Sequence variants of a nanobody modelled against an F420-dependent enzyme

The target is a PPOX class probable F420-dependent enzyme from Actinomycetes.

Target sequence: MLSPDVRALFEGPNYAHVATVGPDGSPHSVPLWVGVEGDRIAFLTGPGSRKARNLARDPRVALSITAHDNPFTMATVRGTVELLDGEAAWEIIDRISRKYTGEPYPRGEERVVFLVEPAHALAVNFG

Starting nanobody, numbered sequentially along the chain: EVQLVESGGGVVQPGGSLRLSCAASGFDLEMYDMHWVRQAPGKGPEWVSSIIGDDGPKLYADSVKGRFTISRDNSKNTLYLQMNSLRPEDTALYYCARTPPGPIRVEEILGRIDYSSQGTLVTVSS

A model of the two together, with the target as the first chain:
């Protein structure tokens, strides 16, 4: 379950840094857009991206997020992902896009969604 | 040392095409939001296009939608702008720029640029 403080950070227009595990066990981390779908965290990517290839092999994921307007408000989440594609994924993608830009996500490229099932989630505020 | 080096400008007739390149060094393109900006003679800078985050959306100013395509090649750490159906009003100095990752409205992009290239001139004339 996502506590209200964790949920608020992932619902806000903050970038998260997603960490995935490569084939040799090495970490890979990139910033991206996120959203909340029920009790799960969602992010989107192209199905051929490094993060997508890593998650297909090893579904473990970690996310960190800091409020864009308050560097002392942050959260971390660890869990595993489930892949979603097709029309249901595009509904989520558009919700995420509207959060960051006010507009639906541009079409033209293949996109998938990863839904993060949280195993551990913690928010902190140092202020 | 962060550097952005652009190329591909030149003179082209109306209706023609050009492809601009922007090679990045000192950082990975996938870690930042990347942009093309242009400045026509005697005018202020104008945002043209963006590619957001790692494998995120591609955004375009209304004036270039359908004619310009932003892309990048992470293996070459290079950003591109394909410009088709060029018009005289596209004449400008074009440069690439980056902004730190974070929520960004299009109207705020120019104020958040932390590094940009020097620019390459595109002239569209008969």
């Amino acid at each position: 379950m996502l506590s209200p403080d964790v949920r608020a950070l992932f619902e806000g227009p903050n970038y998260a840094h997603v960490a995935t595990v490569g084939p040799d066990g090495s970490p890979h981390s990139v910033p991206l857009w996120v959203g909340v779908e029920g009790d799960r965290i969602a992010f989107l990517t192209g199905p051929g991206s490094r993060k997508a290839r890593n998650l297909a092999r090893d579904p473990r994921v970690a996310l960190s997020i800091t409020a864009h307007d308050n560097p002392f408000t942050m959260a971390t989440v660890r869990g595993t992902v489930e892949l979603l594609d097709g029309e249901a994924a595009w509904e989520i993608i558009d919700r995420i896009s509207r959060k960051y830009t006010g507009e639906p996500y541009p079409r033209g490229e293949e996109r998938v969604v990863f839904l993060v099932e949280p195993a551990h989630a913690l928010a902190v505020n140092f202020g | 040392e962060v550097q952005l080096v652009e190329s591909g400008g030149g003179v082209v007739q109306p209706g023609g095409s050009l492809r601009l390149s922007c090679a990045a060094s000192g950082f990975d393109l996938e870690m930042y939001d990347m942009h093309w900006v242009r400045q026509a003679p005697g005018k202020g800078p104008e945002w043209v296009s963006s590619i957001i985050g790692d494998d995120g959306p591609k955004l375009y100013a209304d004036s270039v939608k359908g004619r310009f395509t932003i892309s990048r090649d992470n293996s070459k750490n290079t950003l591109y702008l394909q410009m088709n159906s060029l018009r005289p009003e596209d004449t400008a100095l074009y440069y690439c720029a980056r902004t730190p990752p974070g929520p960004i409205r299009v109207e705020e992009i120019l104020g958040r640029i932390d590094y940009s290239s020097q620019g390459t001139l595109v002239t569209v004339s008969s």

All structures and outcomes described here are computed predictions, and none comes from an experiment.

The first candidate carries p.Glu30Val + p.Gly53Asp + p.Asp54Thr + p.Lys58Arg. In the starting nanobody, its parent, Glu30 grazes target Val30 and Pro31, Gly53 has no consistent partner, and Asp54 and Lys58 form salt bridges with target Lys51 and Glu109, respectively. Predicted affinity decreases sharply, and no reliable binding mode emerges. Disturbed charge pairing may contribute, but the four effects cannot be separated.

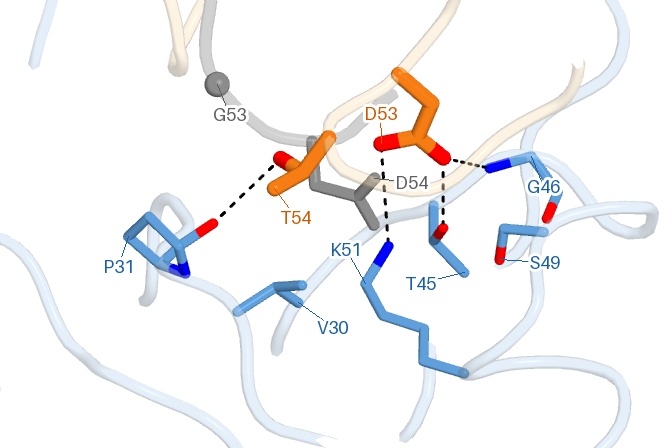
Binder p.Asp54Thr + p.Gly53Asp near target Val30, Pro31 and Lys51, with old side chains gray, new ones orange and target residues blue. Each close-up shows one of several predicted models, with close polar atoms joined by dashes; a bond that most other predictions lack is treated as absent in the text.

In p.Glu30Tyr + p.Ile52Leu + p.Pro57Ala + p.Gly102Asn, the peripheral Glu30 changes along with Ile52 and Pro57, which both rest against target Trp33, and Gly102, whose backbone hydrogen-bonds to target Tyr15. This candidate scores far below the parent and cannot be placed with confidence. Alanine may cover the tryptophan less well than a proline ring does.

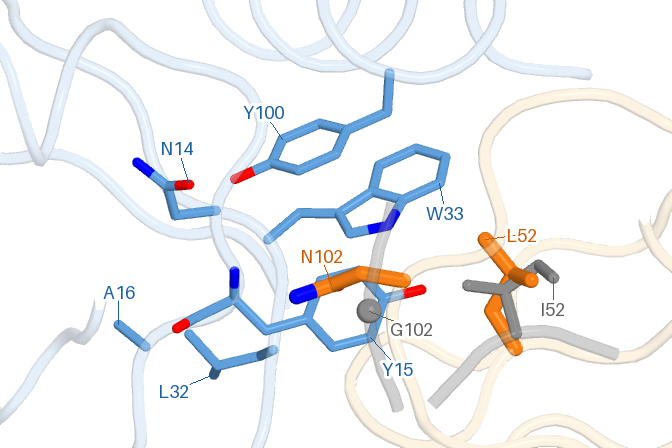
Binder p.Gly102Asn + p.Ile52Leu, superimposed on the parent's pose, with target Tyr15, Trp33 and Tyr100.

The pair p.Gly53Val + p.Pro57Phe alters an unengaged glycine and the proline lying against target Trp33, Tyr105 and Pro106. Predicted binding is much weaker, with no dependable pose. Since both smaller and larger residues at binder position 57 accompany large losses, proline's shape or rigidity may matter, although neither replacement occurs alone.

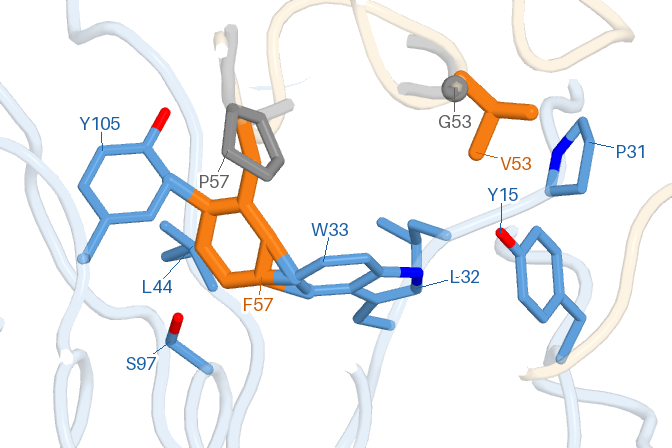
Binder p.Pro57Phe + p.Gly53Val with target Pro31, Trp33 and Tyr105.

With p.Gly56Trp + p.Gly102Val, side chains are added to two glycines whose backbones hydrogen-bond to target Arg111 and Tyr15, respectively. The candidate underperforms heavily in silico, and its placement is uncertain. Glycine permits close approach and unusual backbone angles, which at least one of these sites may require.

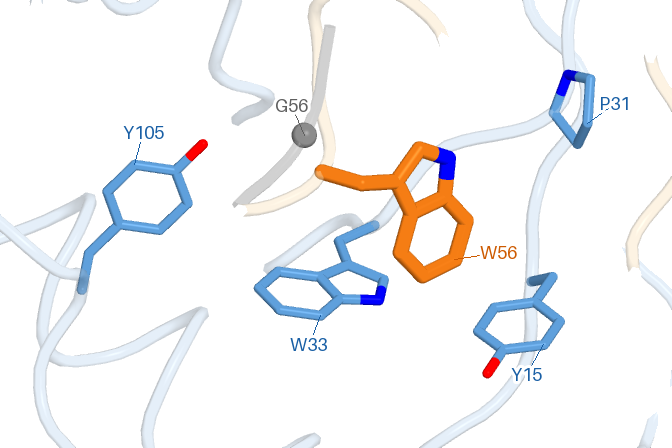
Binder p.Gly56Trp with target Tyr15, Pro31, Trp33 and Tyr105.

The candidate p.Asp33Ile + p.Gly56Tyr replaces an aspartate hydrogen-bonded to target Tyr15 and the glycine beside target Arg111. Again predicted affinity decreases steeply, leaving no trustworthy complex to inspect. An isoleucine side chain cannot hydrogen-bond, and tyrosine may crowd the binder loop.

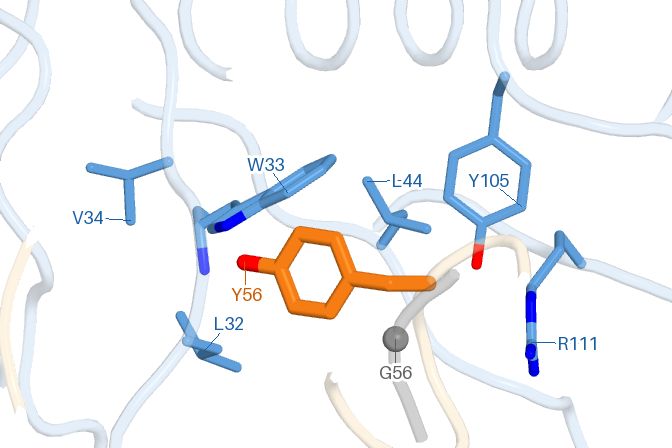
Binder p.Gly56Tyr, overlaid on the parent's pose, with target Trp33, Leu44, Tyr105 and Arg111.

Next, p.Asp55Glu + p.Gly56Asp changes the same glycine together with Asp55, which hydrogen-bonds to target Thr45 and the Gly46 backbone and pairs with target Arg111. The result scores below the parent and lacks a well-defined pose. Glutamate keeps the charge, so acidity alone seems insufficient; side-chain length or the neighbouring glycine may also count.

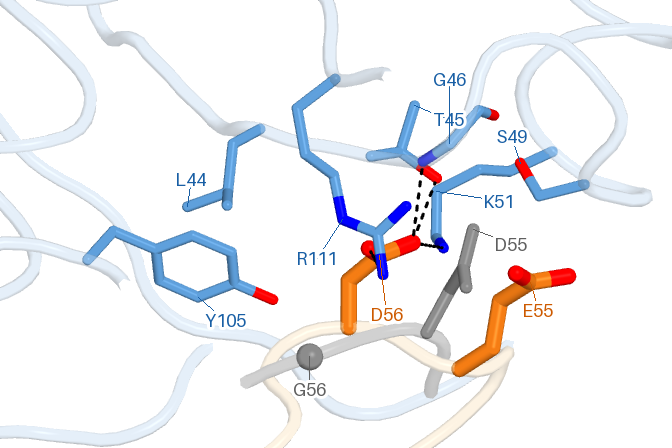
Binder p.Gly56Asp + p.Asp55Glu among target Thr45, Gly46, Lys51 and Arg111.

The replacements p.Gly102Lys + p.Val106Arg affect the glycine bonded to target Tyr15 and a valine with no persistent target contact. Predicted affinity increases, and this candidate becomes the parent. Binder Lys102 only brushes target Tyr15 and His68, while Arg106 finds no stable partner. Elsewhere, binder Ile52 reaches target Tyr15, and Asp54 gains backbone hydrogen bonds with target Pro31 and Lys51. The new side chains' contacts do not explain the gain, which may reflect a small shift in seating.

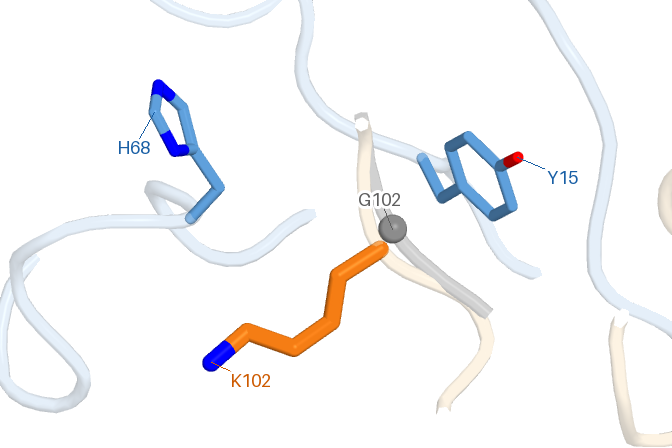
Binder p.Gly102Lys with target Tyr15 and His68.

In this parent, Glu30 hydrogen-bonds to target His28 and touches target Val30, while Lys58 pairs with target Glu109. On introducing p.Glu30Pro + p.Lys58His, predicted binding is weaker. Binder Pro30 merely skims target Pro31, and His58 meets target Glu109 without a salt bridge. Losing these polar interactions plausibly accounts for the decline, histidine being shorter than lysine and mostly neutral.

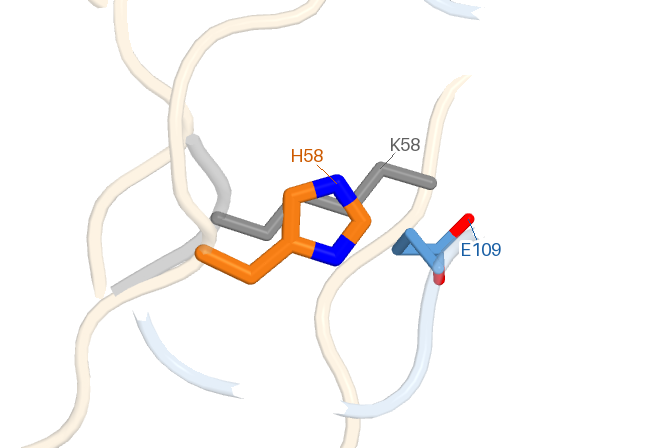
Binder p.Lys58His beside target Glu109.

The combination p.Gly53Met + p.Pro101Leu replaces a glycine now just within reach of target Pro31 and a proline against target Tyr15 and Pro31. It outperforms the parent in silico and is carried forward. Binder Met53 lies against target Tyr15, Pro31 and Leu32, and Leu101 keeps the proline's partners. Greater burial of this nonpolar patch may outweigh the accompanying loss of binder Glu30's contacts.

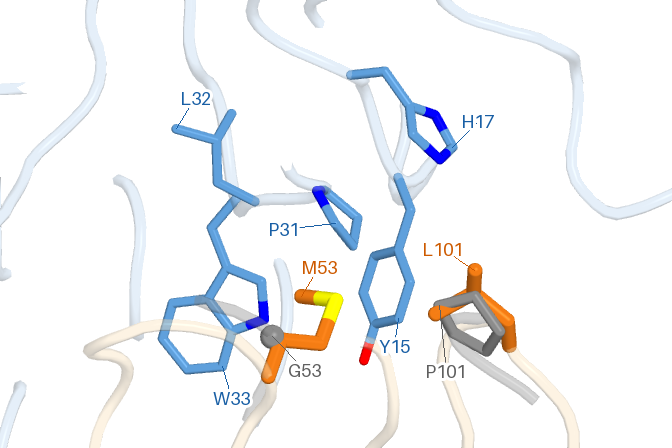
Binder p.Pro101Leu + p.Gly53Met with target Tyr15, Pro31 and Leu32.

In p.Asp55Leu + p.Lys102Ile, aliphatic residues replace the aspartate bonded to target Thr45, Gly46 and Arg111 and the lysine loosely adjoining target Tyr15 and His68. Predicted affinity decreases. Binder Leu55 touches target Ser49 and keeps a backbone bond to target Arg111, but the aspartate's side-chain bonds are gone. Because Ile102 is as marginal as the lysine was, position 55 is the likelier cause.

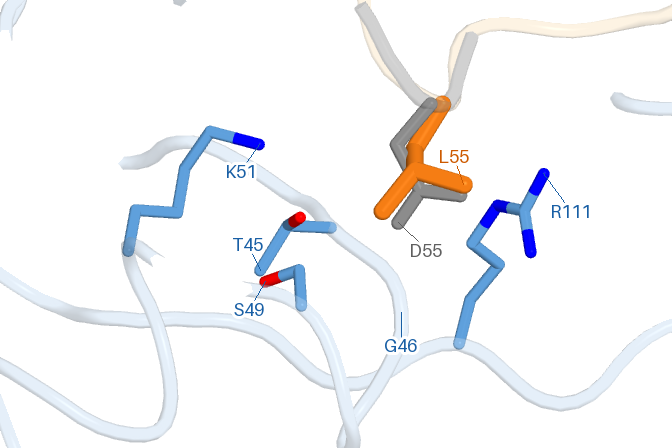
Binder p.Asp55Leu among target Thr45, Gly46, Ser49, Lys51 and Arg111.

The candidate p.Met31Tyr + p.Ile52Met + p.Asp55Thr + p.Gly56Arg alters Met31, against target Val30 and Pro31, Ile52, against target Trp33, and both residues bonded to target Arg111. It scores far below the parent, with no credible pose. Removing an acid and adding arginine near target Lys51 and Arg111 could create repulsion, though added bulk may also contribute.

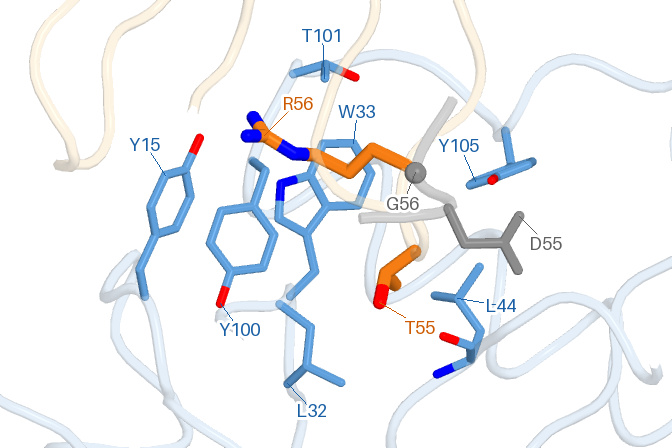
Binder p.Asp55Thr + p.Gly56Arg, superimposed on the parent's pose, with target Trp33, Leu44 and Tyr105.

Two starting residues return in p.Leu101Pro + p.Lys102Gly, replacing the leucine against target Tyr15 and Pro31 and the lightly engaged lysine. Predicted affinity is essentially unchanged, and the parent is retained. Binder Pro101 contacts only target Tyr15, to which Gly102 regains its backbone bond. Binder Ile104 and Arg106 engage target Tyr100 and Glu103, while Met31 and Pro103 lose some packing, so gains and losses may cancel.

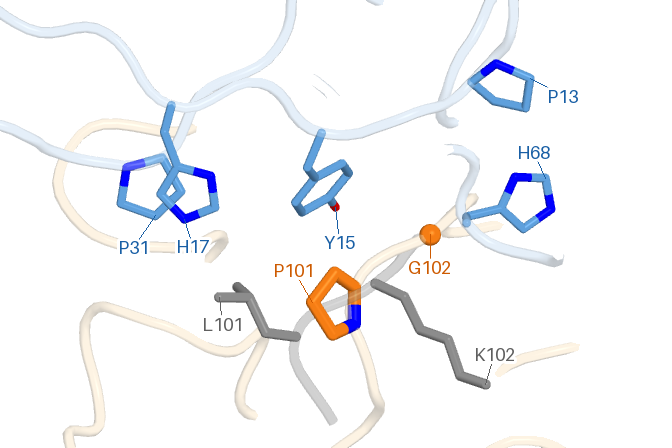
Binder p.Leu101Pro + p.Lys102Gly with target Tyr15, Pro31 and His68.

Another candidate combines p.Asp33Ser + p.Ile52Leu + p.Met53Gly + p.Asp54His. In the parent, Asp33 hydrogen-bonds to target Tyr15, Ile52 meets target Trp33, Met53 covers target Tyr15, Pro31 and Leu32, and Asp54 touches target Val30 and pairs with target Lys51. Predicted binding is stronger, making this the new parent. Binder Leu52 and His54 preserve the packing on target Trp33 and Val30, whereas Ser33 makes little contact and Gly53 none that persists. Binder Asp55 now pairs with target Lys51 instead of Arg111, loses its bond to target Gly46 and gains a backbone bond to target Tyr105. This rearrangement may compensate for the lost contacts, but no single replacement can be credited.

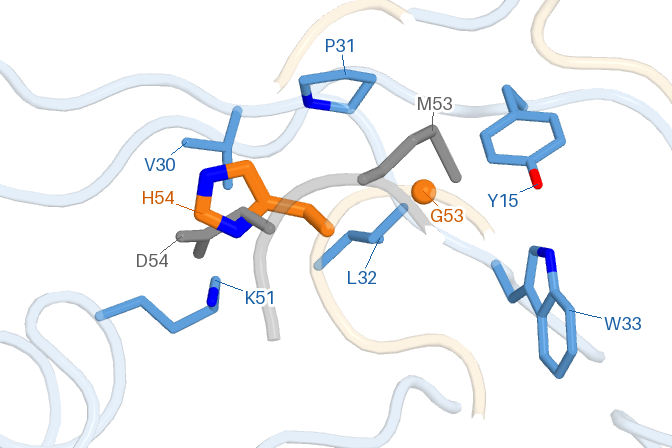
Binder p.Asp54His + p.Met53Gly with target Val30, Pro31, Trp33 and Lys51.

The pair p.Asp55Glu + p.Gly56Tyr acts on this rearranged loop, where both residues make backbone bonds to target Tyr105 and Asp55 also engages target Thr45 and Lys51. In silico it underperforms by a wide margin, and the binding mode is unresolved. As with earlier changes here, the turn may have little room for larger residues.

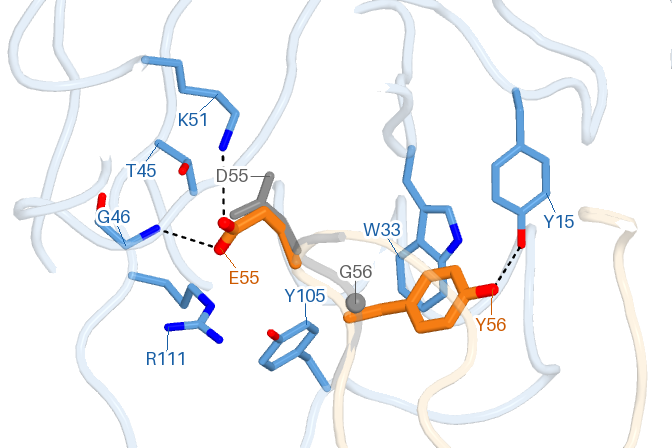
Binder p.Asp55Glu + p.Gly56Tyr with target Thr45, Lys51, Tyr105 and Arg111.

With p.Met31Leu + p.Lys58Val, the methionine against target Pro31 and the lysine paired with target Glu109 are replaced. The candidate scores below the parent. Binder Leu31 contacts target Val30 instead, and Val58 scarcely reaches target Pro106 and Glu109. The missing salt bridge is a plausible cause, as with histidine at this position.

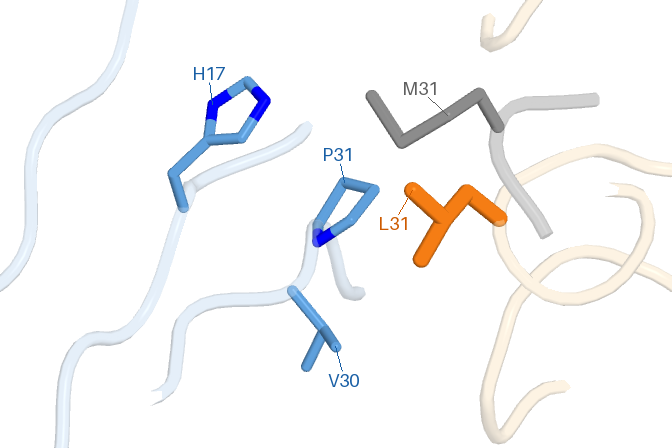
Binder p.Met31Leu with target His17, Val30 and Pro31.

The set p.His54Val + p.Lys58Tyr + p.Leu101Asn + p.Pro103Leu changes the histidine against target Val30, the lysine paired with target Glu109, the leucine on target Tyr15 and Pro31, and the proline against target Pro13, His68 and Tyr100. Predicted affinity decreases greatly, and no pose is convincing. Removing a charge pair while disturbing several nonpolar contacts is probably too disruptive.

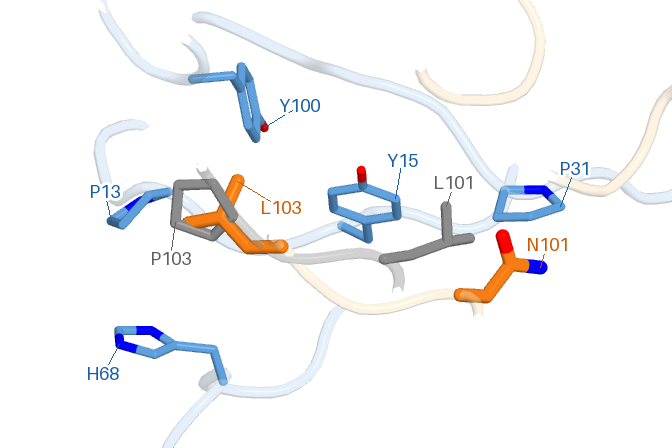
Binder p.Pro103Leu + p.Leu101Asn with target Pro13, Tyr15, Pro31, His68 and Tyr100.

The best design of the series therefore differs from the start by p.Asp33Ser + p.Ile52Leu + p.Asp54His + p.Pro101Leu + p.Gly102Lys + p.Val106Arg. It scores far above the starting nanobody, and its interface is modelled with confidence.

Final sequence: EVQLVESGGGVVQPGGSLRLSCAASGFDLEMYSMHWVRQAPGKGPEWVSSILGHDGPKLYADSVKGRFTISRDNSKNTLYLQMNSLRPEDTALYYCARTPLKPIRREEILGRIDYSSQGTLVTVSS

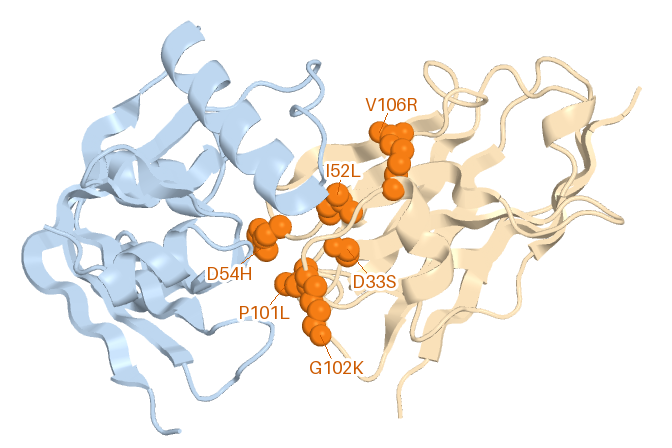
The whole final complex, with the target pale blue, the binder pale orange and side chains that differ from the start as orange spheres.

The predictions favor a binder that preserves positions 55 to 58. These supply a short acid for target Thr45 and Lys51, a glycine whose backbone bonds to target Tyr105, a proline against target Trp33, Tyr105 and Pro106, and a lysine for target Glu109. Every candidate altering this segment scores lower, although each carries several replacements.

Around this core, the models favor largely nonpolar packing: binder Met31 on target Pro31, Leu52 on target Trp33, His54 on target Val30, Leu59 on target Pro106, Leu101 on target Tyr15 and Pro31, and Pro103 on target Pro13, His68 and Tyr100. In the final model, binder Ile104 adds a backbone hydrogen bond with target Tyr100, and Arg106 a salt bridge with target Glu103. Binder positions 33, 53, 54 and 102 accept quite different residues in some combinations. The predictions argue chiefly against lengthening or neutralizing binder Asp55, adding a side chain at Gly56, and replacing Pro57 or Lys58.